User: How does a nanobody grip a helical surface where greasy side chains sit among charged ones, flanked by loops? Covering the first kind risks stripping water from the second. The target is an AAA ATPase AAA+ lid domain-containing protein from Euteleostomi.

Target sequence: MGQREQILKLILENESVDHSVNLVDVSRETDGFSGSDLREMCRDAALLCVRDFVHAQNDSPTEDFIRPIHQSDLQKAVGKMKKSKMAGGHGGLLHAALD

Starting nanobody: EVQLQASGGGLVQAGGSLRLSCAASGRISGDNLMAWFRQAPGKEREFVTAILLSDGSTSYTDSVKGRFTISRDNAKNTVYLEMNSLKPEDTAVYYCATIILLGGGGGFRRGGGAYWGQGTQVTVSS

A model of the two together, with the target as the first chain:
């Protein structure tokens, strides 16, 4: 069992997480991530759930929940962290901005 | 630990205004969701409004749109609820609450990870 998978389990152990979430897959995608990187990533995933609550625009939201974290939330958070670590990607966008 | 203190309630005539405050102390991050709920006698607690501190986005239940405004003073860790054009049906105990990210799942659900303040009574007379 990978060290990163164990860290993810600990970070999320008291959170509402969809049963289909696969932390083995997340750990494979996060090679080189520190424990603090993994915690920040999980915070970003949880934030997407909270944003959905605020943006839902229900007339009378049934107010006893914020939706569970799904695999897609974690995948988006992994992607965000990878982009941050790679310093923003290719120079193509920068060339367009200078034009 | 997070402690929330709601204040500013009182008795006001219909058409009047009140401003509620919710002061937070303890460990609060800038990513929190802060919300107001209310509970009228004999009714379930209902959502009123929320502000997401990370981007300032807000939501309101339809019955208060255009009359209530949620705002934040970042310097004071305080959230405000400006209530205008008050109606007798706004009479309730108003509660503020916050969600700490990774602070326990379930949101505002019973047994969830939200922190709740003590309520402040708002009474709107005809």

Model: It needs nonpolar contact for the hydrocarbon and partners for any polar groups it buries. All structures and outcomes here are computed predictions, with no experimental measurements behind them. Numbering is sequential along each chain, not an antibody scheme. Swaps are always in the binder, and each round is compared with the template, the best design so far.

User: The first round is S59L/G106D. In CDR2, Ser59 rests on target Val54, while CDR3's Gly106 grazes target Ser16 and Asp64. What happens?

Model: The pair is predicted to be beneficial and becomes the template. Leu59 lies against target Val50 and Arg51, and Asp106 forms a backbone-to-backbone hydrogen bond with target Ile66. The pose shifts, bringing binder Phe37 onto target Phe53 but costing a backbone bond to target Asn14. Leucine plausibly suits the greasy helix face, though the credit cannot be divided.

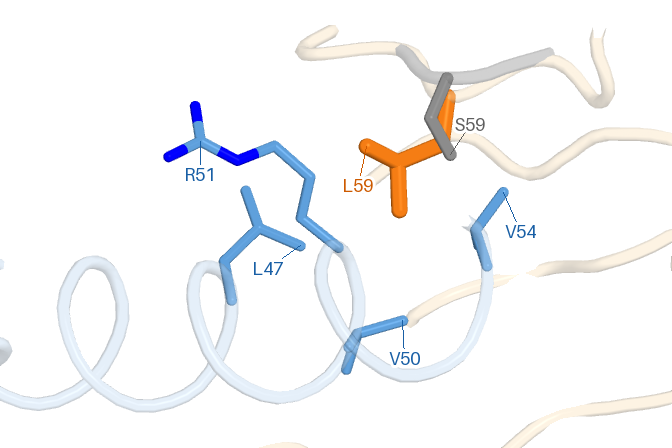
S59L near target Val50, Arg51 and Val54, with the old binder overlaid on the new pose (old side chain gray, new orange, target blue). Each close-up shows one of several predicted models, with close polar atoms joined by dashes; the discussion ignores those that don't recur across predictions.

User: What about S54E/L101V/R109Y? Ser54 brushes target Arg43, Leu101 sits against target Arg43, Ala46 and Leu47, and Arg109 leans on target Phe65.

Model: It ranks far lower, with no reliable binding pose. The shorter valine may underfill leucine's place on the helix, but any of the swaps could be responsible.

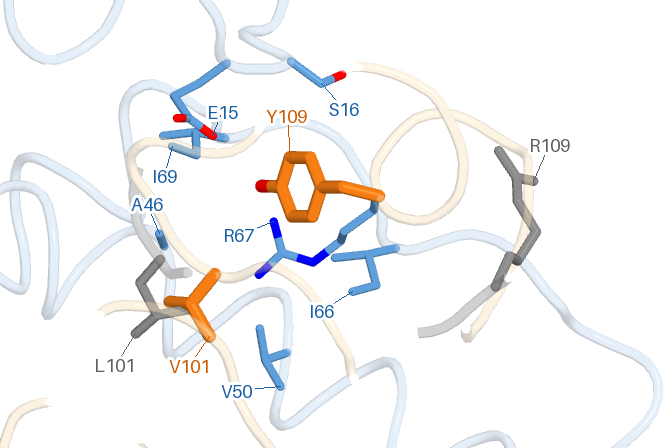
L101V and R109Y with target Ala46, Val50 and Ile66.

User: And S57A/L59Y/R109S? Ser57 only skims target Leu47 and Lys80, Leu59 covers target Val50 and Arg51, and Arg109 meets target Phe65.

Model: A large predicted loss, and the complex becomes uncertain. Tyrosine may be too bulky for leucine's spot, although that swap is not isolated.

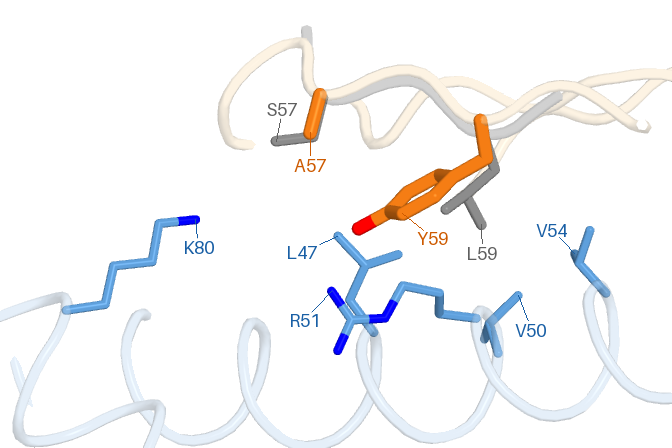
L59Y and S57A overlaid on the template's pose, near target Val50, Arg51 and Lys80.

User: S57D/L101F/R109S changes Ser57 and Arg109 again, along with Leu101 beside target Arg43 and Leu47. How does it fare?

Model: It is predicted to be strongly deleterious, leaving no trustworthy pose. Leu101's site may be selective about shape, but its replacements so far both come with changes at 109.

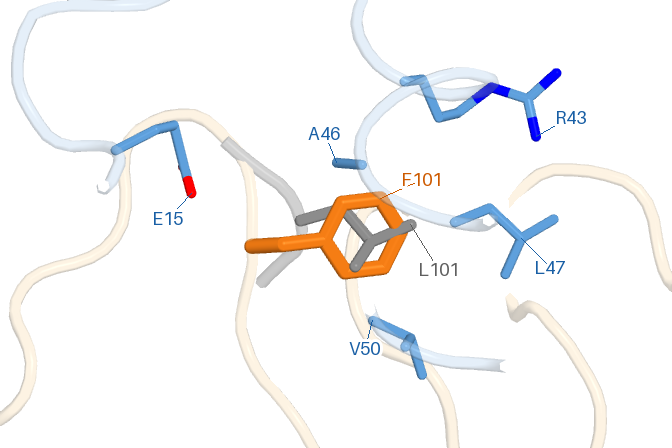
L101F beside target Arg43, Ala46 and Leu47.

User: Next is D31G/L52W/G107A. CDR1's Asp31 forms a salt bridge with target Arg43, Leu52 lightly touches target Arg43 and Leu47, and Gly107 grazes target Ile66.

Model: This ranks far below the template and has no dependable pose. Glycine cannot make the salt bridge, and tryptophan may crowd the helix; either could contribute.

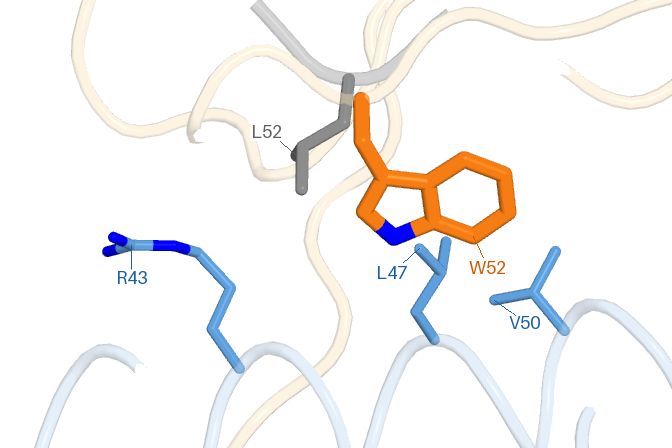
L52W overlaid on the template's pose, near target Arg43, Leu47 and Val50.

User: What does D31Y/L33E/R109H do? Besides Asp31's salt bridge and Arg109's contact with target Phe65, it alters Leu33, which lies on target Leu47 and Val50.

Model: The predicted loss is large, with no settled binding mode. Removing Arg43's acidic partner while putting a charge against hydrocarbon would plausibly be costly.

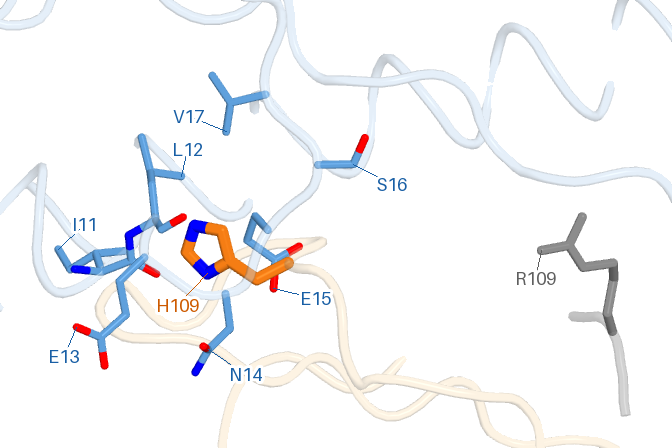
R109H overlaid on the template's pose, near target Asn14, Glu15 and Ser16.

User: How about G104D alone? Gly104's backbone donates a hydrogen bond to target Glu15.

Model: That single swap is predicted to be severely deleterious, and no convincing pose remains. Aspartate would bring negative charge close to Glu15, and the loop may also need glycine's small size or backbone freedom.

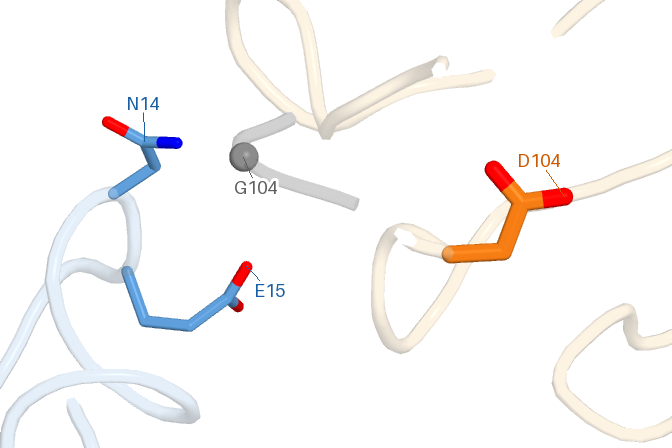
G104D overlaid on the template's pose, beside target Asn14 and Glu15.

User: Then D31E/L33I/G104L? The originals bridge to target Arg43, cover target Leu47 and Val50, and bond to target Glu15, respectively.

Model: It ranks much lower, without a credible pose. The first two swaps are conservative, so I suspect the loss of glycine. If so, charge is not the whole problem at 104, since leucine has none.

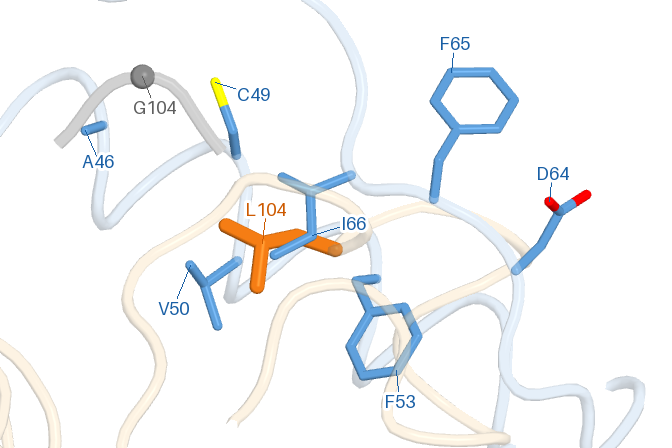
G104L overlaid on the template's pose, with target Phe53, Phe65 and Ile66.

User: Consider D55N/G104S. Asp55 sits near the like-charged target Asp44, and Gly104 holds its bond to target Glu15.

Model: The result is a predicted loss. Asn55 hydrogen-bonds to target Glu40 and Asp44, but Ser104 hardly reaches Glu15. The pose shifts, and the binder gives up its Phe37 and Phe47 contacts with target Phe53 and its Asp106 bond to target Ile66. Those losses apparently outweigh the new bonds, though neither swap can take sole blame.

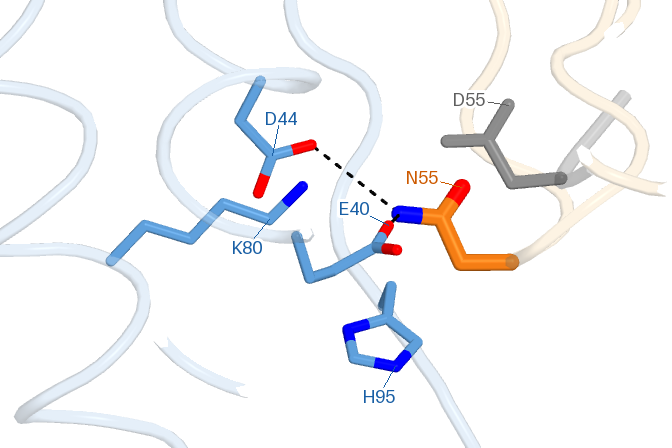
D55N with target Glu40, Asp44 and Lys80.

User: And D55I by itself, replacing that aspartate near target Asp44?

Model: It ranks lower. Ile55 finds no lasting contact with the target. Removing an apparent repulsion is evidently not enough, perhaps because isoleucine gains nothing in such polar surroundings.

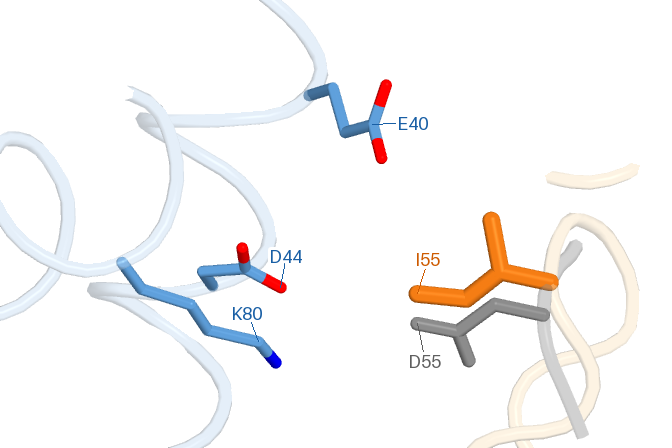
D55I near target Glu40, Asp44 and Lys80.

User: What of D31N/L59Y/R109H? These residues normally meet target Arg43, the Val50 and Arg51 pair, and Phe65, in that order.

Model: Together they are predicted to be highly deleterious, and the pose is unresolved. Asparagine keeps aspartate's size without its charge, and tyrosine may again crowd the helix, but the causes cannot be separated.

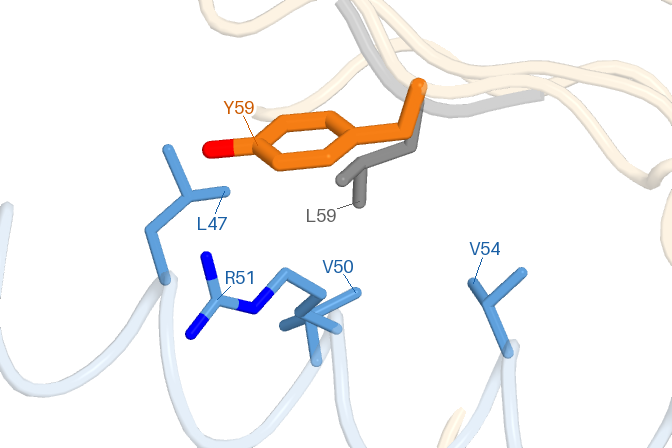
L59Y overlaid on the template's pose, against target Val50, Arg51 and Val54.

User: Now S54A. Ser54 makes only glancing contact with target Arg43.

Model: This is a predicted gain, and it joins the template. Ala54 still just brushes Arg43, while binder Leu102 picks up target Arg39. Dropping the hydroxyl may let the loops settle differently, but the local contacts offer no clear explanation.

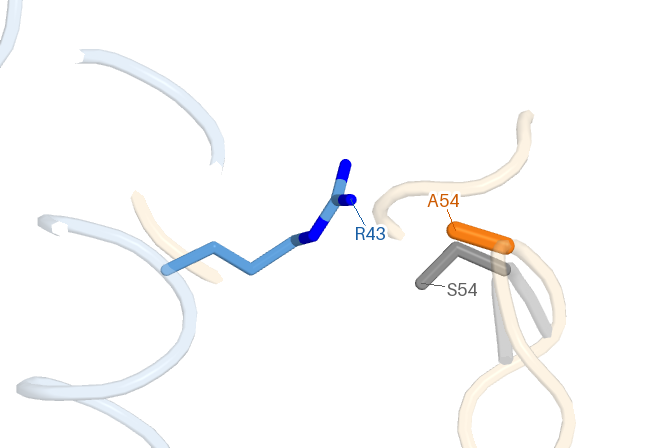
S54A beside target Arg43.

User: What follows from I100E/G107R/R109G? In the current template, Ile100 has no persistent target contact, Gly107 skims target Asp64 and Ile66, and Arg109 only grazes target Asp64.

Model: The combination ranks higher, so all three swaps carry forward. Arg107 lies against target Asp64, and Gly109's backbone hydrogen-bonds to the same residue. Binder Asp62 gains a hydrogen bond to target Asn58, while Glu100 stays uninvolved. Relocating the arginine may suit this acidic loop, though no swap is tested alone. Arg109 is thus dispensable in this setting.

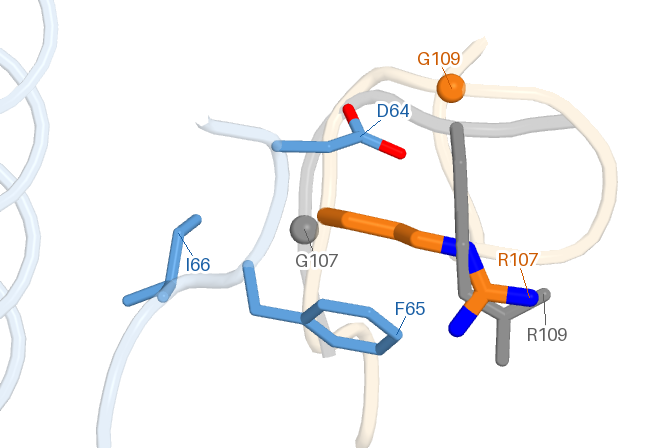
G107R and R109G with target Asp64, Phe65 and Ile66.

User: How does D31Q/L101Q/D106I compare? Asp31 now bridges target Arg39 and Arg43, Leu101 contacts target Arg43 and Leu47, and Asp106 touches target Phe65 while bonding to Ile66's backbone.

Model: It brings a large predicted loss. In a shifted pose, Gln31 barely reaches Arg43, Gln101 only brushes target Asn14 and Glu15, and binder Leu102 leaves target Ile11. Ile106 keeps the backbone bond, and new ones form along that target loop. They seem unable to replace the salt bridges and nonpolar contacts.

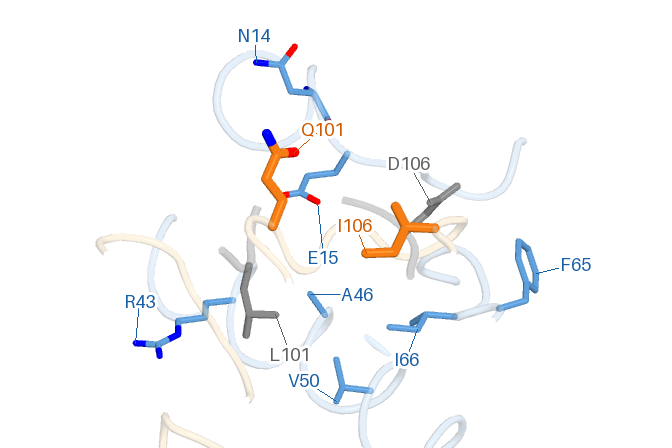
D106I and L101Q with target Glu15, Arg43, Phe65 and Ile66.

User: And L33R/G104D/G109D? Leu33 rests on target Val50, and the two glycines bond through their backbones to target Glu15 and Asp64.

Model: The variant ranks far lower, with no reliable pose. G104D was already damaging alone in an earlier template, so this says little about the others, although Asp109 would also face an acid.

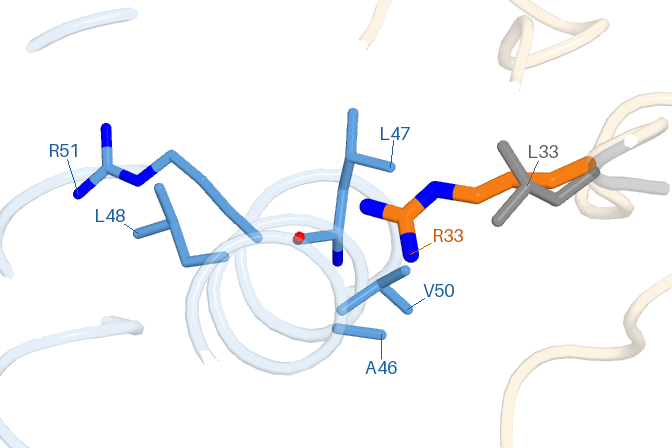
L33R overlaid on the template's pose, near target Leu47, Val50 and Arg51.

User: What about L33W/L59R? Both leucines touch target Val50, and Leu59 also reaches target Arg51 and Val54.

Model: They are predicted to be strongly deleterious, and the binder cannot be placed with confidence. Tryptophan may be too large, while arginine would put positive charge on a greasy patch beside Arg51.

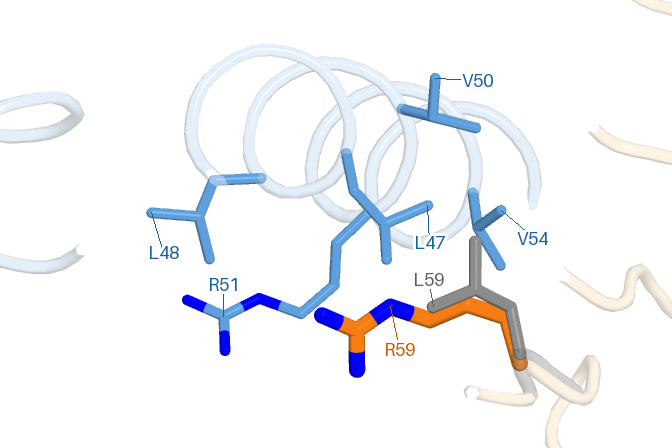
L59R overlaid on the template's pose, near target Val50, Arg51 and Val54.

User: Take D106G/R107K. Asp106 contacts target Phe65 and bonds to Ile66, while Arg107 lies on target Asp64.

Model: The predicted loss is large. Gly106 scarcely touches Ile66, and Lys107 moves onto that residue. The binder also loses Gly109's bond to target Asp64, Phe47's contact with target Phe53, and Glu44's with target Thr62. Glycine may loosen the loop, or lysine may substitute poorly despite its matching charge.

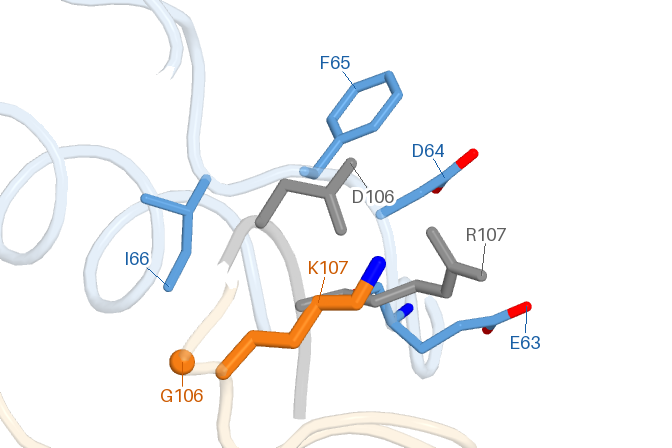
R107K and D106G with target Asp64, Phe65 and Ile66.

User: And L102M? Leu102 nestles among target Ile11, Glu15, Arg39, Cys42 and Arg43.

Model: It ranks far lower. Met102 keeps most of those neighbors and adds a backbone bond to Glu15, but loses Ile11. Binder Leu101 also leaves target Arg43, and binder Asp62 leaves target Asn58. The pocket probably prefers branched leucine to a flexible, unbranched chain.

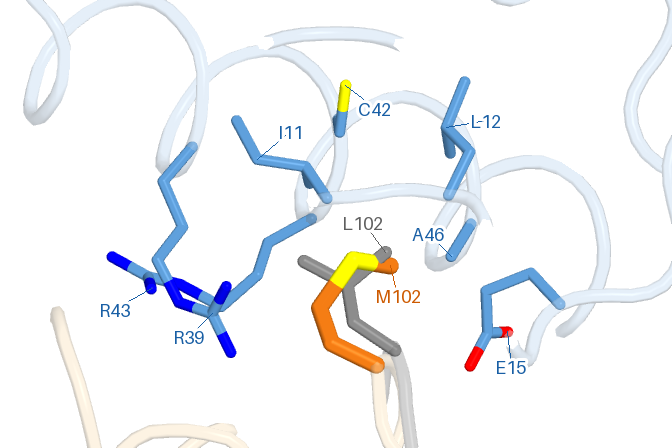
L102M among target Ile11, Glu15, Arg39, Cys42 and Arg43.

User: Which design comes out best overall?

Model: The template carrying S54A/S59L/I100E/G106D/G107R/R109G ranks far higher than the start and has a confidently predicted interface.

Its sequence: EVQLQASGGGLVQAGGSLRLSCAASGRISGDNLMAWFRQAPGKEREFVTAILLADGSTLYTDSVKGRFTISRDNAKNTVYLEMNSLKPEDTAVYYCATIELLGGGDRFGRGGGAYWGQGTQVTVSS

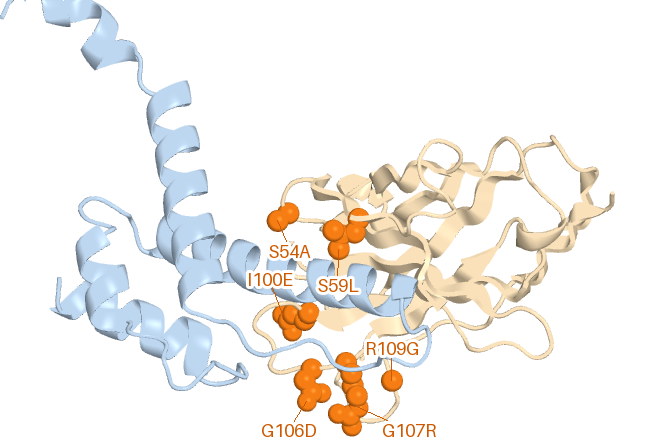
The whole final complex, with the target pale blue, the binder pale orange and side chains changed from the start as orange spheres.

User: So what does this target want from a binder?

Model: The predictions favor leucine at binder 102, in the pocket by target Ile11 and Cys42, and glycine at 104, bonding to target Glu15. Single swaps support both, as they do alanine over serine at 54.

Evidence from combined swaps and modelled contacts is less direct. It favors Asp31 opposite target Arg39 and Arg43, and leucines at 33, 59 and 101 along the helix bearing target Leu47, Val50 and Val54. Binder Phe37, Phe47 and Phe108 gather around target Phe53, while Asp106, Arg107 and Gly109 hold the target loop from Asp64 to Ile66.

The predictions disfavor side chains at 104, methionine at 102 and isoleucine at 55. More tentatively, avoid losing Asp31's charge or putting bulky aromatic or charged residues in place of the leucines that line the helix.